Biochemist: The target is an NTF2-related export protein from Sordariomycetes: MDSLAPEEIAAQFAAKYYADFQADRKNFVEYFYSSRLGETPLTDAQREHSTLTFESNTLQGVQAIGQKWTEDFLKTAKHQVTTTNAQRAPGGFVIVLVTGLIQLTESDAPMNFTQSFLISIDEKGVFCNNDLFKLVYG

The starting minibinder is: SAAAGPFSHRIFQLRLYAKMARKRLEAGPEGADKKDLERKQKLFFKHAKIAKKEYKKLKAEGVLSEEEKAAYEAFIAEVEEVKELKRQQ

Structural biologist: Every structure and every effect on binding here is computed, not measured.

Biochemist: The first substitution is Pro6Ala, in the binder's first helix, where the proline just grazes target Asp24, Asn27 and Tyr31. What happens?

Structural biologist: The mutant scores far above the starting design and becomes the parent. Ala6 makes a backbone hydrogen bond to target Tyr31, replacing one from binder Gly5. Binder Arg10 now meets target Leu37, while binder Lys46 loses its salt bridge to target Glu39. Alanine has the backbone NH that proline lacks, and may let this turn settle better against the target.

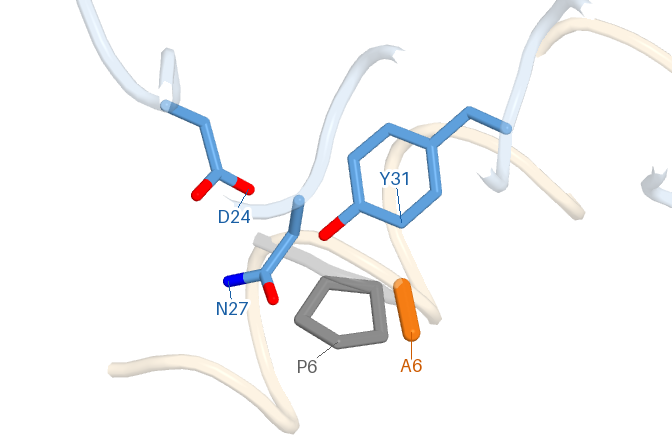
Pro6Ala, with the old side chain gray, the new one orange, and target Asp24, Asn27 and Tyr31 blue. Here and below, any dashes link polar atoms that lie close in one sampled model; the text follows the consensus of the predictions, so the two can differ.

Biochemist: What about Tyr17Lys/Lys35Glu? Binder Tyr17 lies against target Asp122 and Glu123, while Lys35, in the binder's second helix, has no steady contact.

Structural biologist: It scores about level with the parent, so neither substitution is kept. Lys17 touches only target Glu123, Glu35 finds no partner, and binder Phe12 leaves target Val126. A positive charge beside this acidic loop brings no evident gain.

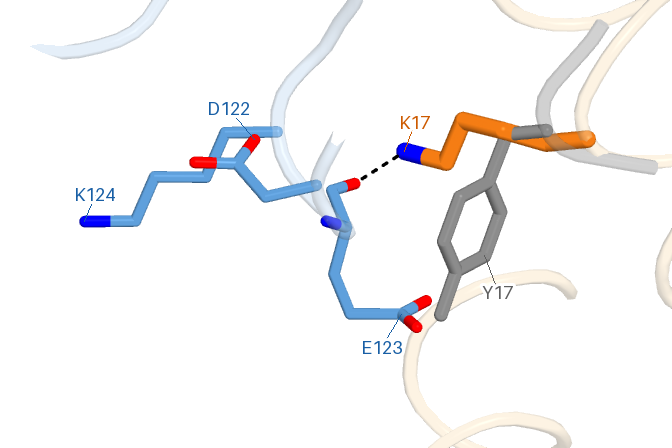
Tyr17Lys with target Asp122, Glu123 and Lys124.

Biochemist: Phe12Ser/Tyr17Arg changes that tyrosine again, along with binder Phe12, which rests on target Gln12, Phe13, Lys16 and Val126. How does it fare?

Structural biologist: It scores far below the parent, and the binder cannot be placed reliably. Serine probably leaves a gap where the ring bridged a target helix and strand, though the arginine could also contribute.

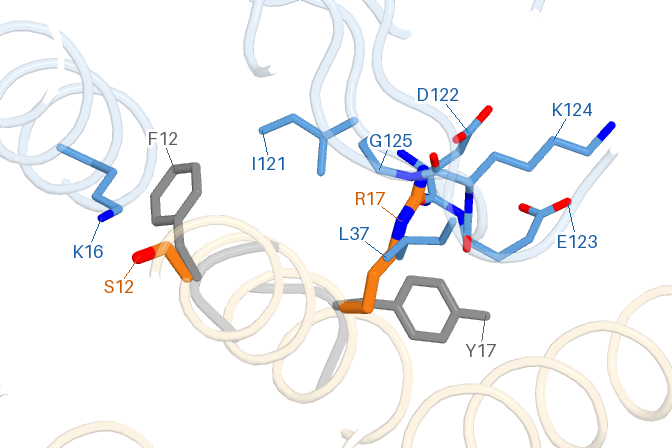
Phe12Ser/Tyr17Arg overlaid on the parent's pose, with target Lys16, Leu37 and Ile121 through Gly125.

Biochemist: Phe12Tyr/Gln13Asp keeps a ring there and also replaces binder Gln13, which touches target Leu37, Gly125 and Val126. What is the result?

Structural biologist: This mutant also scores far below the parent, with no dependable binding mode. Burying either a new hydroxyl or a short, charged aspartate could be costly, and I cannot separate the two.

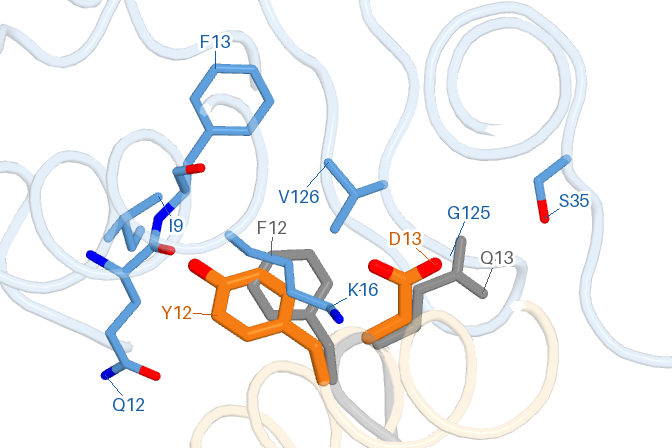
Phe12Tyr/Gln13Asp on the parent's pose, with target Gln12, Phe13, Lys16, Gly125 and Val126.

Biochemist: And Glu54Arg? That glutamate is in the binder's second helix, with no lasting target contact.

Structural biologist: The score is essentially unchanged, and the parent stays. Arginine finds no partner either. Binder Tyr17 gains hydrogen bonds to the backbone of target Asp122 and Gly125, but some packing elsewhere is lost.

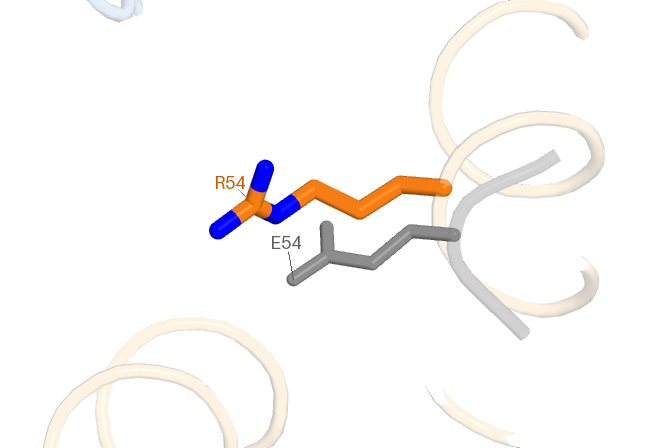
Glu54Arg, with no target residue near enough to draw.

Biochemist: What does Gln13Glu do alone, where the glutamine meets target Leu37, Gly125 and Val126?

Structural biologist: It scores below the parent. Glu13 keeps target Gly125 and Val126 and hydrogen-bonds to the latter's backbone, but loses target Leu37, as do binder Leu14 and His47. The side chains are similar in size, so charge is the likely problem in this partly nonpolar spot.

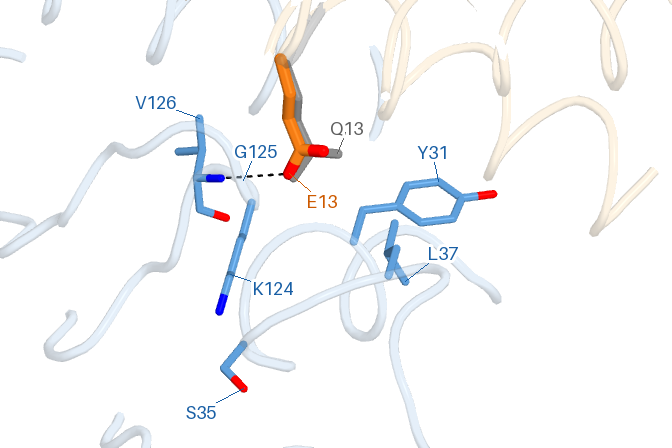
Gln13Glu with target Leu37, Lys124, Gly125 and Val126.

Biochemist: Binder Leu16, in the first helix, sits against target Ile121. How does Leu16Val do?

Structural biologist: Valine scores below the parent's leucine. It touches target Val126 instead, while binder Gln13, Tyr17 and Lys40 lose contact with target Val126, Asp122 and Glu123, respectively. Shorter and less suited to a helix, valine probably fills this hydrophobic patch less well.

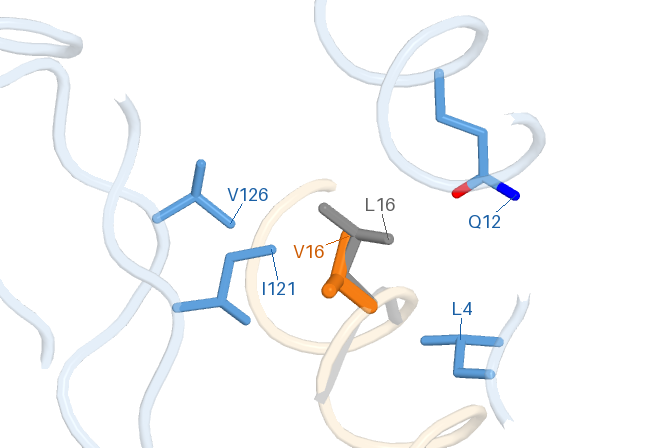
Leu16Val with target Leu4, Gln12, Ile121 and Val126.

Biochemist: Next is His9Tyr/Lys23Arg. Binder His9 leans on target Tyr31 and Phe32 and hydrogen-bonds to the Tyr31 backbone. Farther along the helix, binder Lys23 touches target Ser3 and Leu4.

Structural biologist: The pair scores far below the parent, and its placement is uncertain. Both new side chains are bulkier, but without trustworthy contacts I cannot assign the loss to either.

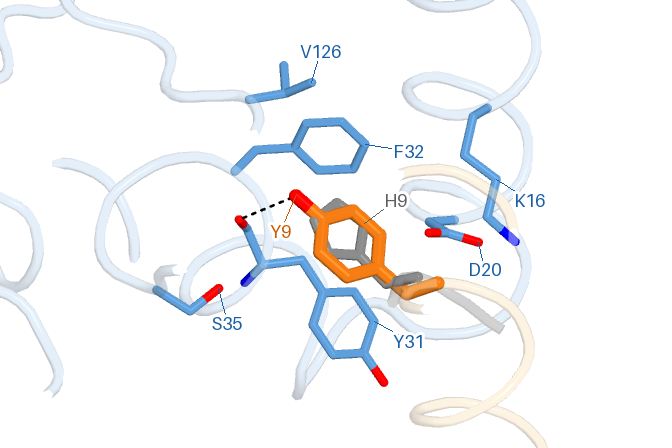
His9Tyr with target Lys16, Tyr31, Phe32, Ser35 and Val126.

Biochemist: In the binder's second helix, Arg39 forms a salt bridge with target Glu123, and Lys40 lies against that same glutamate. What about Arg39Ile/Lys40Arg?

Structural biologist: That scores far below the parent. Ile39 has no steady contact, although Arg40 takes over the salt bridge. Binder Phe12 loses target Phe13 and Val126, and binder Gln13 loses target Leu37. Moving the bridge may disturb how the first helix sits.

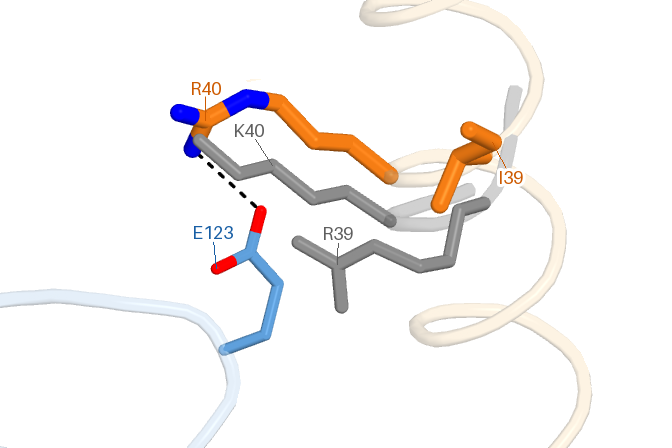
Arg39Ile/Lys40Arg with target Glu123.

Biochemist: Back to the binder leucine on target Ile121: what happens with Leu16His?

Structural biologist: The score falls far below the parent's, and no convincing complex emerges. A polar ring probably suits this greasy patch poorly. Together with the valine result, that suggests both shape and hydrophobicity matter.

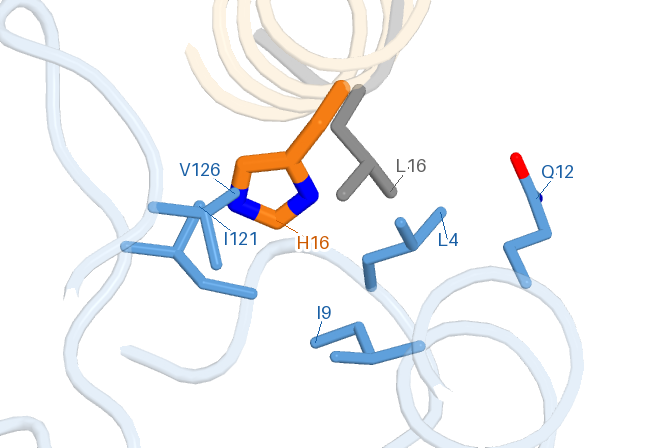
Leu16His on the parent's pose, with target Leu4, Ile9, Gln12, Ile121 and Val126.

Biochemist: Lys19Gln replaces a first-helix lysine that touches target Leu4 and Gln12. How does it compare?

Structural biologist: It scores above the parent and is carried forward with Ala6. Gln19 keeps target Leu4 and hydrogen-bonds to target Gln12. Binder Leu16 also reaches that glutamine, and binder Arg24 meets target Met1. A neutral amide may fit better here, though the lysine also bonds to target Gln12 in the starting design, so the bond alone is an incomplete explanation.

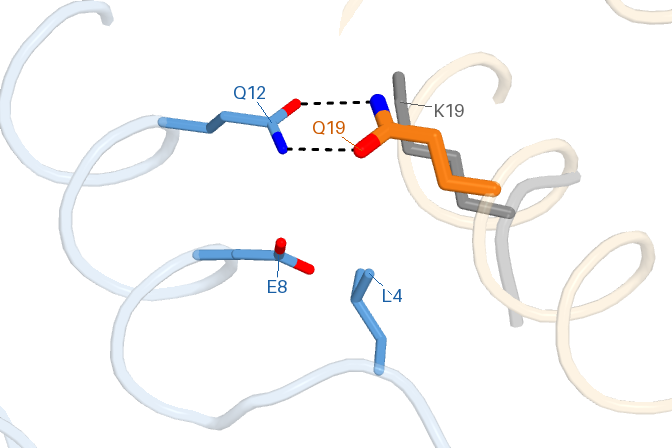
Lys19Gln with target Leu4, Glu8 and Gln12.

Biochemist: Binder Arg10 rests on target Leu37. What does Arg10Leu give?

Structural biologist: A mutant that scores far below the parent and has no reliable placement. Pairing leucines sounds reasonable, but arginine's reach or charge may matter beside a target loop that also carries Glu39. The contacts do not settle it.

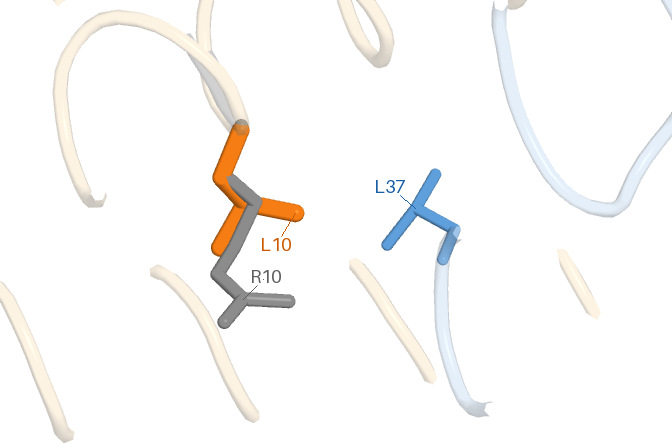
Arg10Leu on the parent's pose, with target Leu37.

Biochemist: And Lys23Tyr, at the binder lysine beside target Ser3 and Leu4?

Structural biologist: It scores far below the parent. Tyr23 touches target Leu4 and Arg88, and the binder shifts. Despite some new packing, the hydrogen bonds from binder Ala6 to target Tyr31 and from binder Ser8 to target Lys16 disappear. Accommodating the ring may unseat the other end of the helix.

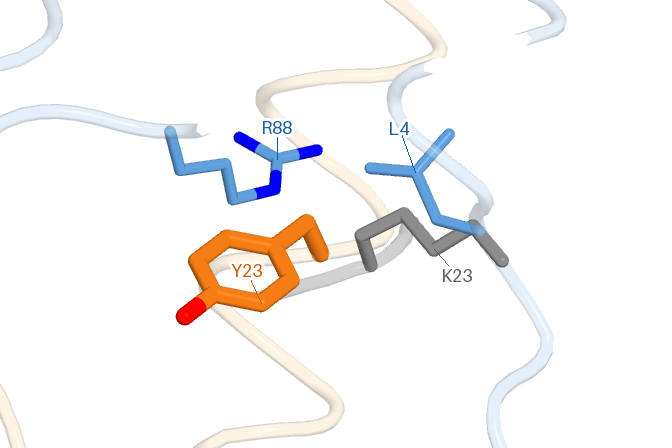
Lys23Tyr with target Leu4 and Arg88, the parent overlaid on the mutant's pose.

Biochemist: Gln19Tyr replaces the binder glutamine that touches target Leu4 and bonds to target Gln12. Where does it land?

Structural biologist: Far below the parent. Tyr19 lies on target Glu8 and Ile9 instead, without the hydrogen bond. Binder Leu16 gains hydrophobic contacts, but binder Phe12, Lys23 and Arg24 lose target Gln12, Ser3 and Met1, respectively. The ring seems too bulky for glutamine's place.

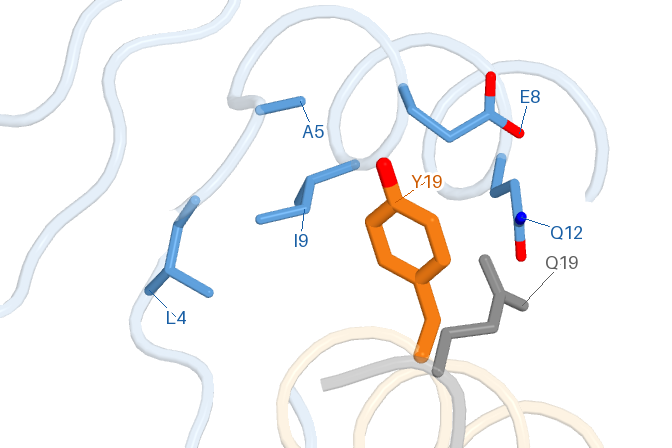
Gln19Tyr with target Leu4, Glu8, Ile9 and Gln12.

Biochemist: His9Phe/Gln19Arg changes that same glutamine, plus the binder histidine on target Tyr31 and Phe32. What follows?

Structural biologist: Together they score far below the parent, leaving the binding mode unresolved. Phenylalanine cannot make histidine's side-chain hydrogen bond, and arginine restores a long, charged side chain at position 19. Either could be responsible.

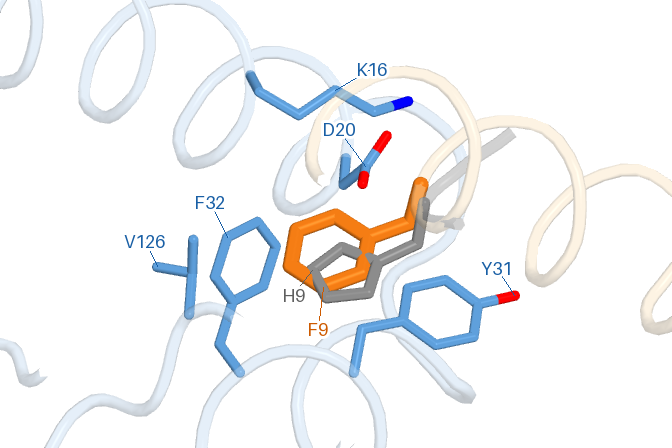
His9Phe on the parent's pose, with target Lys16, Tyr31, Phe32 and Val126.

Biochemist: What about Ala6Arg/His9Tyr? Both old binder residues hydrogen-bond to target Tyr31, and the histidine also touches target Phe32.

Structural biologist: This mutant scores above the parent and replaces it. Arg6 only brushes target Tyr31 and Glu39. Tyr9 nestles against target Lys16, Tyr31, Phe32 and Ser35 and hydrogen-bonds to the backbone of target Val126. Binder Lys23 gains a salt bridge to target Glu8, though some packing elsewhere is lost.

Tyrosine's longer reach is a plausible reason, but neither substitution is isolated. The earlier His9Tyr/Lys23Arg result may therefore reflect Arg23, or the different residues at binder positions 6 and 19.

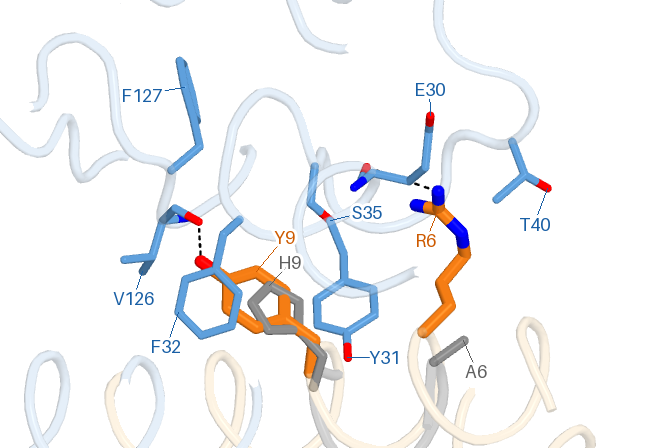
Ala6Arg/His9Tyr with target Tyr31, Phe32, Ser35 and Val126.

Biochemist: Gly28Ala is in a binder loop, where the glycine has no steady target contact. Any effect?

Structural biologist: It scores on a par with the parent and is not kept. Alanine does not engage the target either, so its methyl group probably matters little.

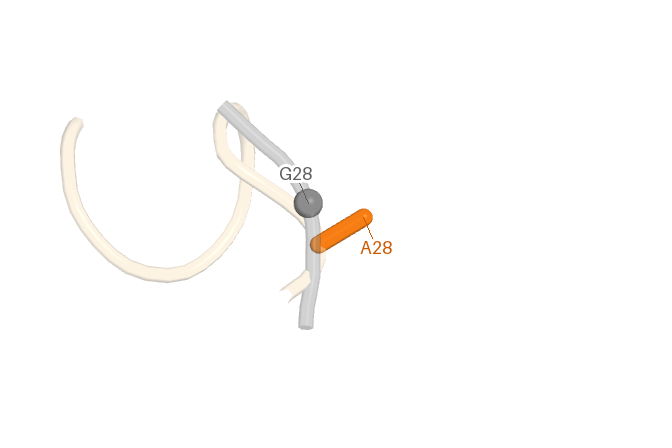
Gly28Ala, with no target residue close enough to show.

Biochemist: Binder Lys23 now touches target Ser3 and Leu4 and pairs with target Glu8. How does Lys23Leu fare?

Structural biologist: Leucine puts the score far below the parent's. The binder shifts, bringing Leu23 against target Pro6 and Arg88. New contacts form, but the salt bridge goes, as do the hydrogen bonds from binder Ser8 and Tyr9. As with tyrosine here, losing the flexible, positive side chain seems to unsettle the whole helix.

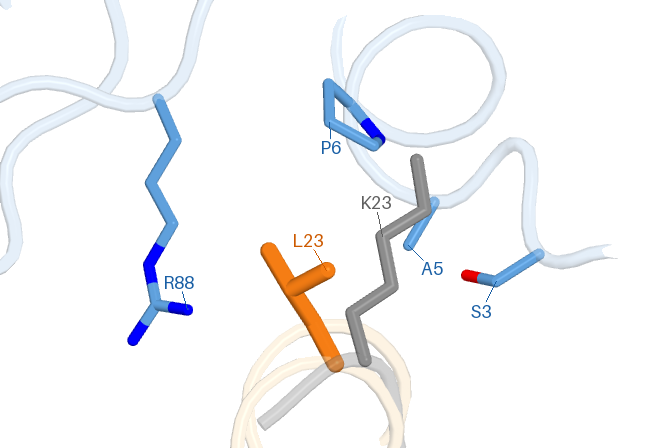
Lys23Leu with target Ser3, Ala5, Pro6 and Arg88, the parent overlaid on the mutant's pose.

Biochemist: Which design is best overall?

Structural biologist: The one carrying Pro6Arg/His9Tyr/Lys19Gln, which scores far above the start and has a confidently predicted interface: SAAAGRFSYRIFQLRLYAQMARKRLEAGPEGADKKDLERKQKLFFKHAKIAKKEYKKLKAEGVLSEEEKAAYEAFIAEVEEVKELKRQQ

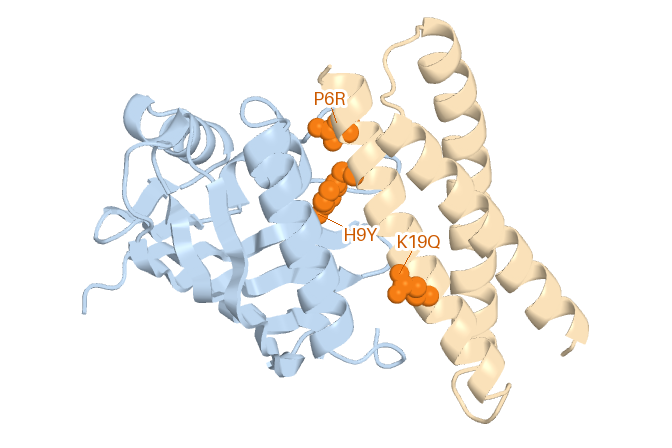
The final complex, with the target pale blue, the binder pale orange and side chains that differ from the start as orange spheres.

Biochemist: So what does this target want from a binder?

Structural biologist: The predictions favor an interface carried mainly by the binder's first helix. At its center, binder Phe12 covers target Gln12, Phe13 and Lys16, and binder Leu16 fills the hydrophobic patch around target Ile121 and Val126. Neutral hydrogen-bonding side chains accompany them: binder Tyr9 and Gln13 reach the backbone of target Val126, and binder Gln19 reaches target Gln12. Tyr9 is supported only alongside Arg6.

Around the edges, the favored designs keep binder Ser8 bonded to target Lys16, and long, positive side chains on the binder: Arg10, Lys23 by target Glu8, and Arg39 by target Glu123.

In the binder, the predictions disfavor proline at 6, leucine at 10, an acid at 13, valine or histidine at 16, tyrosine at 19, and tyrosine or leucine at 23. Replacing Phe12 or Arg39 looks risky too, though that evidence comes only from paired substitutions. The changes at positions 28, 35 and 54, which lack steady target contacts, show no predicted benefit.